# Fitting an antibody Fv to an ATP-cone domain

The surface covered by this antibody Fv was a mostly helical face of an ATP-cone domain-containing protein, where hydrophobic side chains lay among glutamates and a few basic residues. All structures and outcomes described here were computed, and none was measured.

Target sequence: MTLVVKRKGRKEAFDEKKLYASIFAACQECGLENEKSEHISEKIVHELNAHLKDRHEVNSTEIFGFVIEKLARLNEAVAFMYETHRDLVRS

Starting Fv: VH: EVQLLESGGGLVQPGGSLRLSCAASGFTLSDYSTAWVRQAPGKGLEWVSLLADYYGGAYYADSVKGRFTISRDNSKNTLFLQMNRLRVEDTAVYFCVRQDDDGNLGFALWGRGTLVTVSS VL: DIQMTQSPSTLSASVGDRVTMTCRASQTVGRNVAWYQQKPGKAPKLLIYQASNLQSGIPSRFSGSGSGTEFTLTISSLQPDDVATYYCQQFYIFITFGLGTKVEIK

A model of the two together, with the target as the first chain:
Amino acid sequence: MTLVVKRKGRKEAFDEKKLYASIFAACQECGLENEKSEHISEKIVHELNAHLKDRHEVNSTEIFGFVIEKLARLNEAVAFMYETHRDLVRS
Amino acid sequence: EVQLLESGGGLVQPGGSLRLSCAASGFTLSDYSTAWVRQAPGKGLEWVSLLADYYGGAYYADSVKGRFTISRDNSKNTLFLQMNRLRVEDTAVYFCVRQDDDGNLGFALWGRGTLVTVSS
Amino acid sequence: DIQMTQSPSTLSASVGDRVTMTCRASQTVGRNVAWYQQKPGKAPKLLIYQASNLQSGIPSRFSGSGSGTEFTLTISSLQPDDVATYYCQQFYIFITFGLGTKVEIK
Repeated sequence: MTLVVKRKGRKEAFDEKKLYASIFAACQECGLENEKSEHISEKIVHELNAHLKDRHEVNSTEIFGFVIEKLARLNEAVAFMYETHRDLVRS
Repeated sequence: EVQLLESGGGLVQPGGSLRLSCAASGFTLSDYSTAWVRQAPGKGLEWVSLLADYYGGAYYADSVKGRFTISRDNSKNTLFLQMNRLRVEDTAVYFCVRQDDDGNLGFALWGRGTLVTVSS
Repeated sequence: DIQMTQSPSTLSASVGDRVTMTCRASQTVGRNVAWYQQKPGKAPKLLIYQASNLQSGIPSRFSGSGSGTEFTLTISSLQPDDVATYYCQQFYIFITFGLGTKVEIK
């Protein structure tokens, strides 16, 4: 189980479903169809899990940076939405 | 006393390169999203690039993508715009701008601008 | 990309008139619209953010309204100091400015 270290030092369990939902919401805000939104969300979560393999702890900023970098390669508008409109897409 | 000051504009030939600087004073540049906005002579405003505050994502208008690079040097409290493969249509006054915060989303702080002229 | 269409391109009115200009987005932008005033040779000045919030230091004769795709900037009583070009801007998906409305006194 990977722990996420928040900016103020608090730790919480990595929540894959919460991450998926935030990426999906950013896709939906940009008008992507459900199938493409699911594909992008699944792809990034899969790649993040591989990146975090055998990690006990990770900073939340590393996770967000990873997601933004991957989104930018797939769809720059979704990356923009994810980063700049955090209240609309993240919990 | 909060201000932005652009420099590095000038005359350059098509295909050339130029680097713009924007020195921030009275605040820490990395705490804010910052951007470049340009205005061709007698024309309207055009967004060029944005460097987001929290994770540092760089975003570009389609007209400059692949040619321009936005960056920041935190030790100098300075924003940069590297402009490569310049075209005549890049001729404009370039403004450095700052957003106040995520909730506002407006550009409340503007520099005076620096003129870039791309001409043979 | 999201296009912002401003109208009219030029607006001529008398001192004291109520002046209204519009901005239409090509798709919904929620309330993610700002309005700017620019005088010749000067940097733009933020007037309104989030469609309707008056920026600190801006006279109360300026107001903004709208959401979704239709937005208006209103000057309740035009003053000589308000002669300028006015731009709308969306900040929902990337950043786009309108082409401007030039306000003149006749």

Numbering is sequential along each chain, rather than following an antibody scheme. Binder residues carry the label VH or VL; unlabelled residues belong to the target.

In the starting model, CDR-H2 lay around E83, extending towards R7, F64 and I68. CDR-L3 spanned E29, F80, M81 and H85. This design was the first running best.

## Trial 1: VH Y55→K / VH G56→P / VL Y92→R

These replacements likely disfavored complex formation, by a large margin. VH Y55 had rested against F64 and I68, and both it and VH G56 had made backbone hydrogen bonds to E83. Neither new residue kept steady contact. VL R92 reached E29 and C30 but lacked the tyrosine's contact with M81, and the Fv shifted position. Proline restricts the backbone and has no amide hydrogen to donate, so it may have disrupted CDR-H2, although no replacement was tested alone.

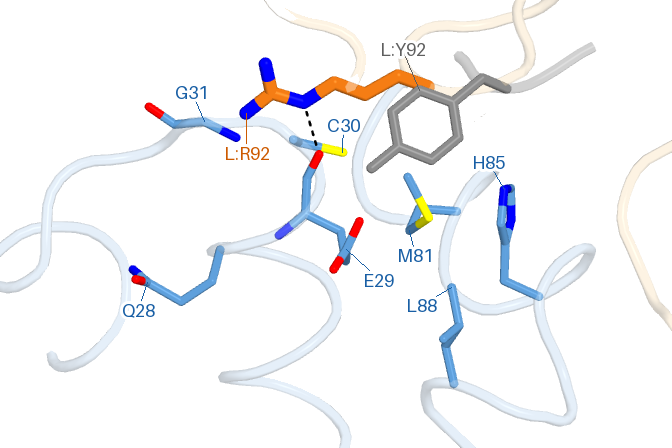
VL Y92→R near E29, C30 and M81, with the old side chain gray, the new one orange and target residues blue. These views use one predicted model apiece and draw its polar contacts as dashes; some don't hold up in repeat predictions, and the text doesn't count them.

## Trial 2: VH A52→K

Against the target, this variant was a predicted improvement on the running best. The alanine in CDR-H2 had touched only E83. Lysine kept that contact and extended to T84, packing against it and forming a hydrogen bond. Its reach, and perhaps its positive charge beside a glutamate, apparently outweighed losses elsewhere, including the salt bridge from VH D53 to R86. VH K52 was carried forward.

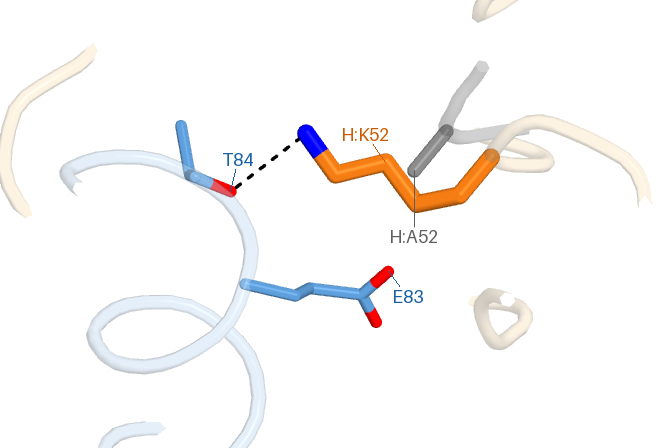
VH A52→K beside E83 and T84.

## Trial 3: VH G57→S / VL G30→R / VL Y92→H

For binding the target, this combination was predicted to be beneficial. VH S57 hydrogen-bonded to E83 through its side chain, where glycine had used its backbone. In CDR-L1, VL G30 had made no lasting contact, whereas arginine formed a salt bridge with E29 and leaned on L88. VL H92 preserved the tyrosine's links to E29, M81 and H85, apart from a bond to the E29 backbone. Better pairing with the glutamates was a plausible cause, but this trial could not apportion credit. All three replacements were kept.

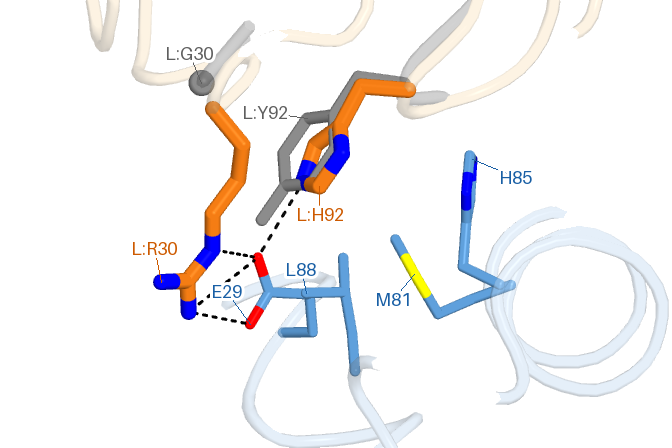
VL Y92→H and VL G30→R among E29, M81, H85 and L88.

## Trial 4: VH Y54→R

The modelled interaction stayed about as strong as that of the running best. Arginine gave up the tyrosine's packing against T61 and F64 and brought a positive charge close to R7. Both changes looked unfavorable, so the contacts did not explain the tolerance. Tyrosine was retained.

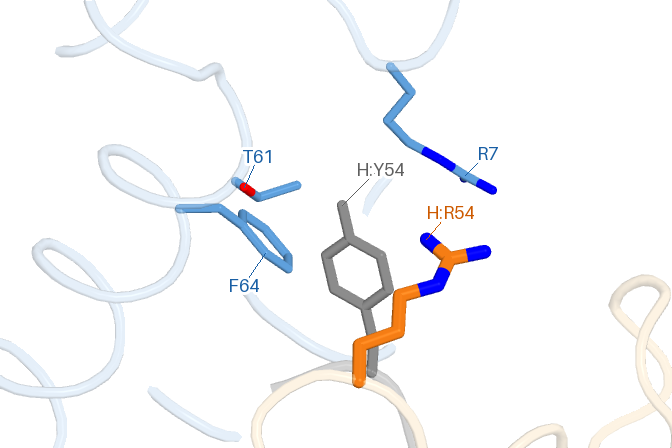
VH Y54→R near R7, T61 and F64.

## Trial 5: VH D53→E

This replacement likely left complex formation unaffected. The aspartate had lost its R86 partner in trial 2, and the longer glutamate found no steady partner either. Lengthening an unengaged acid evidently offered little, and the running best stood.

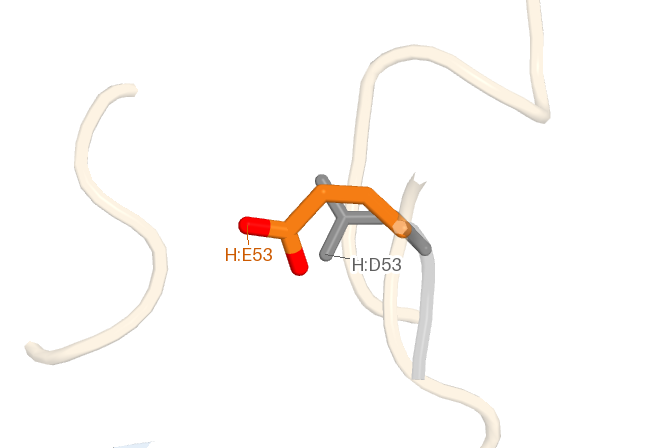
VH D53→E, with no target residue close enough to be drawn.

## Trial 6: VH L50→I / VL F91→L / VL F94→L

This variant was a predicted regression from the running best and was dropped. VH position 50 only grazed F80 with either residue. VL L91 kept the backbone hydrogen bond to H85 but no longer packed against it. VL F94 had lain across E76, A77 and F80, whereas leucine reached only F80. Exchanging broad rings for smaller branched side chains probably left the helical surface less well covered.

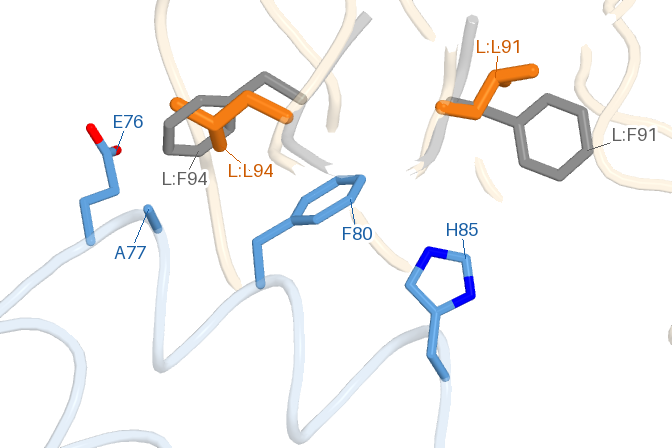
VL F94→L and VL F91→L with E76, A77, F80 and H85.

## Trial 7: VH Y54→S / VH Y55→G / VL F94→P

These replacements were predicted to be highly detrimental to binding. The VH tyrosines had covered T61, F64, G65 and I68, and VL F94 had covered E76, A77 and F80. Serine merely brushed R90, while glycine and proline held no contact. The Fv settled into a different position, plausibly because aromatic support had vanished from both chains at once. The variant was discarded.

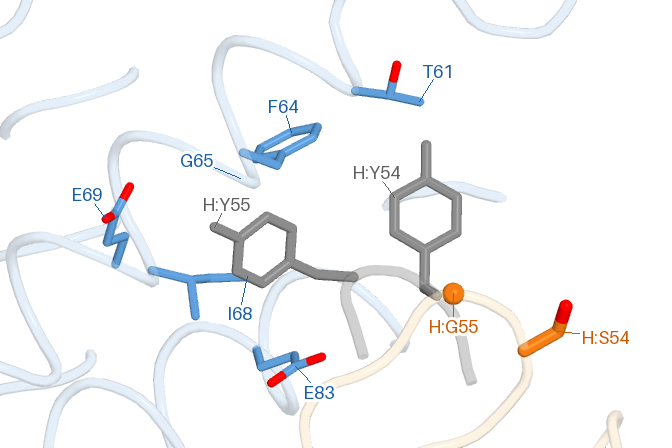
VH Y55→G and VH Y54→S near T61, F64, G65 and I68.

## Trial 8: VH Y55→W

The tryptophan variant roughly matched the running best in computed strength. Tyrosine had packed against G65 and I68; the larger ring lay against T61 and G65. Glycine's lack of a side chain may have left room for either flat ring, so that one contact was simply traded for another. Tyrosine stayed.

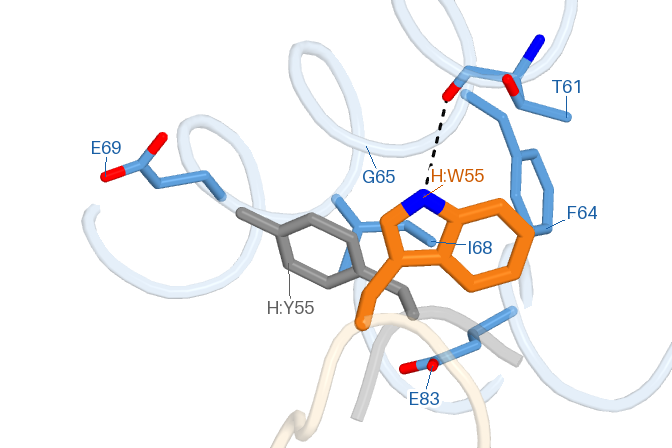
VH Y55→W beside T61, G65 and I68.

## Trial 9: VH D100→T / VH D101→N / VL F91→Y

Together these replacements likely favored complex formation. Neither CDR-H3 position held a steady target contact before or after. VL Y91 kept the backbone hydrogen bond to H85 but lost the packing there. Elsewhere, VH K52 gained packing on T84, VH Y54 on R7, and VH S57 added a backbone bond to E83. The edited residues' own contacts did not explain the gain, though removing negative charge near a glutamate-rich face may have helped. This variant became the running best.

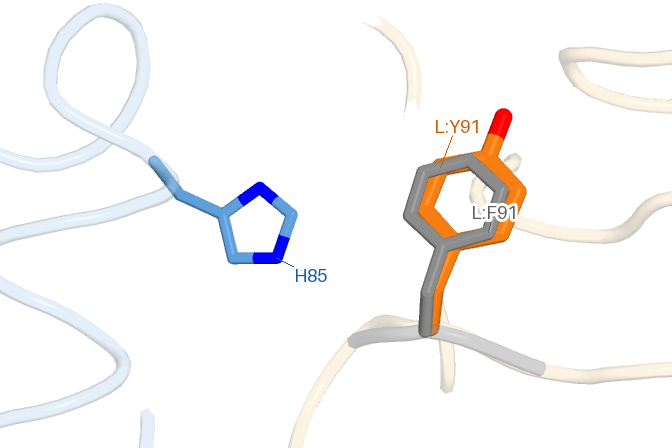
VL F91→Y beside H85.

## Trial 10: VH Y54→S / VH L105→M / VL F94→L

The model placed this variant below the running best, and it was set aside. VH S54 found a hydrogen bond to E83 but surrendered the tyrosine's contacts with R7, T61 and F64. VH L105 in CDR-H3 had packed against F80 and T84, whereas methionine scarcely reached T84. VL L94 again touched only F80. Since VH position 54 had tolerated arginine, thinner packing around F80 was the more persuasive, though unproven, explanation.

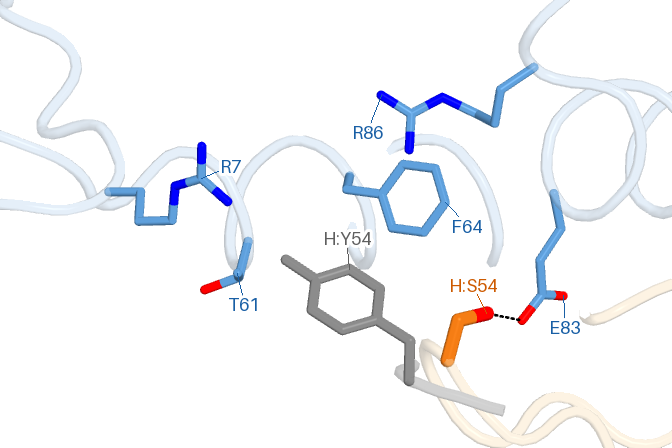
VH Y54→S with R7, T61, F64 and E83.

## Trial 11: VH K52→A / VH S57→D / VL F94→V

The predicted effect on binding was severely detrimental, and the variant was dropped. The model could not place the Fv reliably, so no new contacts could be read. Chemically, the replacements removed the lysine lying against E83 and T84, put an acid where serine had bonded to E83, and shrank the side chain covering F80. Charge repulsion and lost packing were both reasonable suspects.

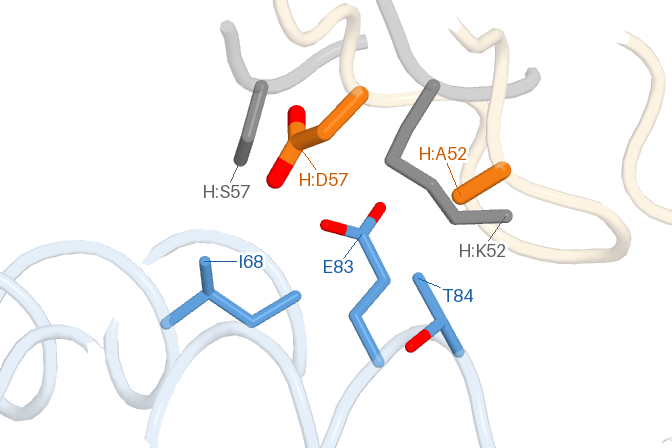
VH S57→D and VH K52→A near E83 and T84.

## Trial 12: VL R30→Y

The modelled interaction lost strength against the running best. Tyrosine hydrogen-bonded to E29 and packed against both E29 and L88, but it could not replace arginine's salt bridge. Some CDR-H2 contacts with E83 and T84 also lapsed. This lone replacement suggested that charge pairing mattered more here than added packing, and arginine remained.

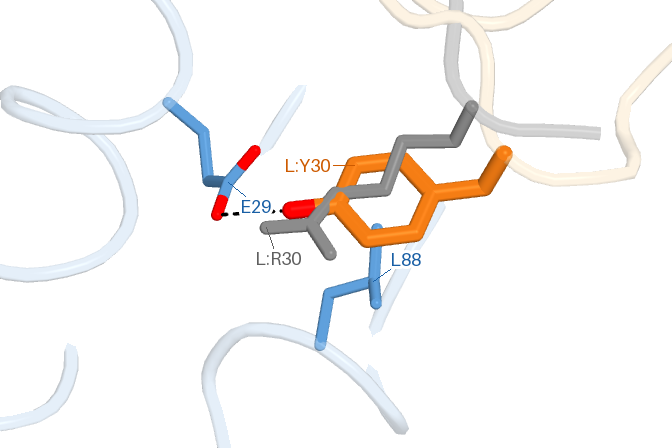
VL R30→Y beside E29 and L88.

## Trial 13: VH Y54→L

Leucine here likely made little difference to complex formation. The tyrosine had packed against R7, T61 and F64 and hydrogen-bonded to T61, while leucine only skimmed R7. As in trial 4, conspicuous contacts disappeared at little apparent cost, implying that they contributed little overall. The running best was unchanged.

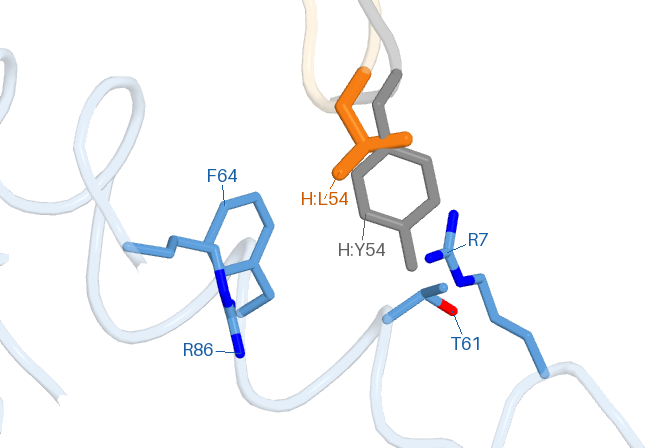
VH Y54→L near R7, T61 and F64.

## Trial 14: VH G56→Q

This variant showed no appreciable predicted change from the running best and was not adopted. Glycine had made only glancing contact with E83, and glutamine made none that persisted. Nearby, VH Y55 gained a bond to the T61 backbone while VH Y54 lost packing. The position apparently had room for a side chain but offered it no partner.

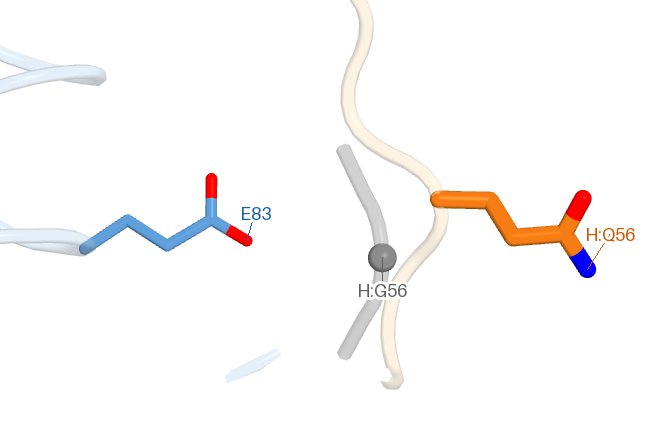
VH G56→Q near E83.

## Trial 15: VL F94→Y

For target binding, this replacement was computed to be neutral. Tyrosine preserved the ring's packing on E76, A77 and F80 and added hydrogen bonds to E76 and the A77 backbone. Those bonds may only have repaid the cost of taking a hydroxyl out of water. Phenylalanine was retained.

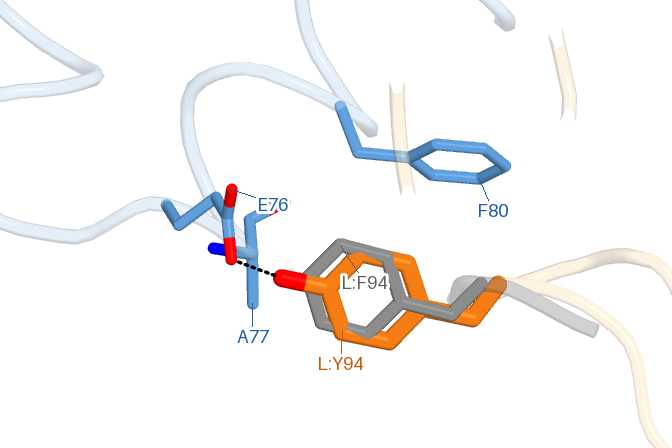
VL F94→Y against E76, A77 and F80.

## Trial 16: VL R30→G / VL H92→Y / VL F94→Y

The predicted interaction was weaker than that of the running best, which stood. Glycine abolished the salt bridge to E29. VL Y92, like histidine, engaged E29, M81 and H85, and VL Y94 repeated the contacts of trial 15. Because VL F94→Y had been neutral alone, suspicion fell on the two reversions, especially the lost arginine, in keeping with trial 12.

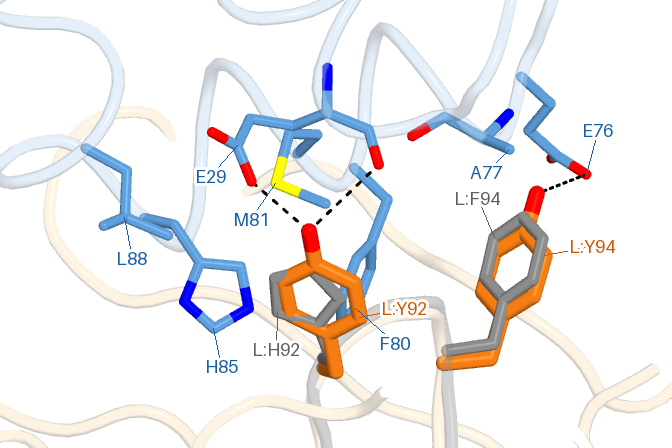
VL H92→Y and VL F94→Y with E29, E76, F80, M81 and H85.

## Trial 17: VH Y59→F / VL R30→T / VL Y91→I

These replacements likely disfavored complex formation and were not kept. VH Y59 had hydrogen-bonded to E83 and the backbones of A79 and F80; phenylalanine, lacking the hydroxyl, only packed against E76, A79 and F80. VL T30 hardly reached E29. VL I91 kept the backbone bond to H85 and added contact with F80. The extra nonpolar contact seemingly failed to repay the lost polar bonds, though the hydroxyl's share could not be separated from the arginine's.

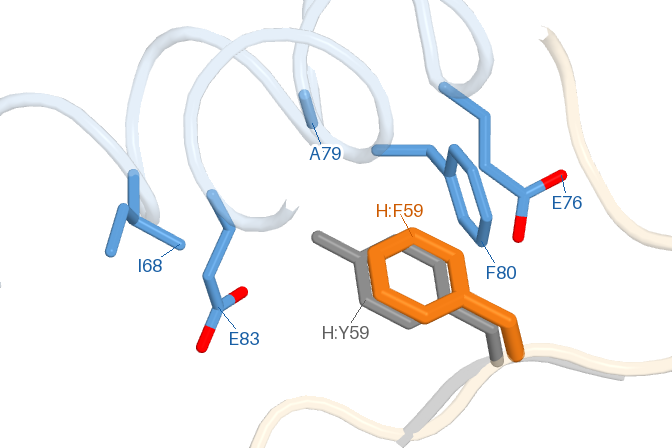
VH Y59→F near E76, A79, F80 and E83.

## The resulting design

The best design overall came from trial 9. It carried VH A52→K / VH G57→S / VH D100→T / VH D101→N and VL G30→R / VL F91→Y / VL Y92→H. It was predicted to bind far better than the starting Fv, with a confidently modelled interface.

Final Fv: VH: EVQLLESGGGLVQPGGSLRLSCAASGFTLSDYSTAWVRQAPGKGLEWVSLLKDYYGSAYYADSVKGRFTISRDNSKNTLFLQMNRLRVEDTAVYFCVRQTNDGNLGFALWGRGTLVTVSS VL: DIQMTQSPSTLSASVGDRVTMTCRASQTVRRNVAWYQQKPGKAPKLLIYQASNLQSGIPSRFSGSGSGTEFTLTISSLQPDDVATYYCQQYHIFITFGLGTKVEIK

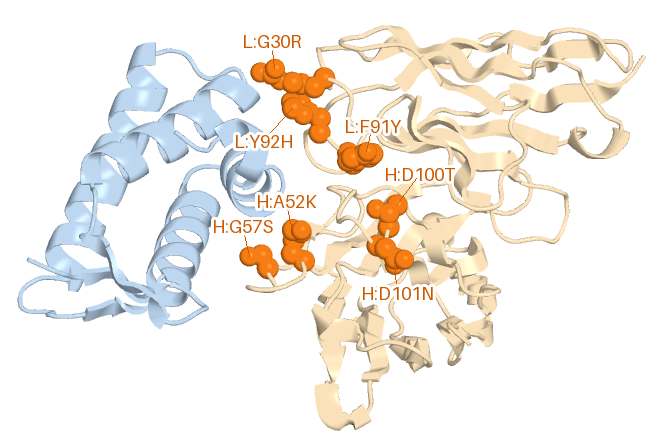
The whole final complex, with the target pale blue, the binder pale orange and side chains that differ from the start shown as orange spheres.

## What this target wants from a binder

The predictions favored a hydrophobic center flanked by partners for the target's glutamates. The clearest evidence, from single replacements, supported lysine at VH 52 against E83 and T84, and arginine at VL 30 paired with E29. The best model also placed hydrogen-bonding side chains at VH S57 and VH Y59 for E83, and at VL H92 for E29.

Around F80, the predictions favored an aromatic ring at VL 94, either phenylalanine or tyrosine, with VH L105 alongside. Tyrosine or tryptophan suited VH 55, over G65. These preferences were less certain, because smaller or non-aromatic residues at VL 94 and VH 55 appeared only in combinations, as did the neutral residues adopted at VH 100 and 101. VH 53, 54 and 56 tolerated the single replacements tried, without gain.

The changes to avoid, on these predictions, were removing the positive charge facing E29, placing an acid beside E83, introducing proline into the contact loops, and stripping several aromatic side chains at once.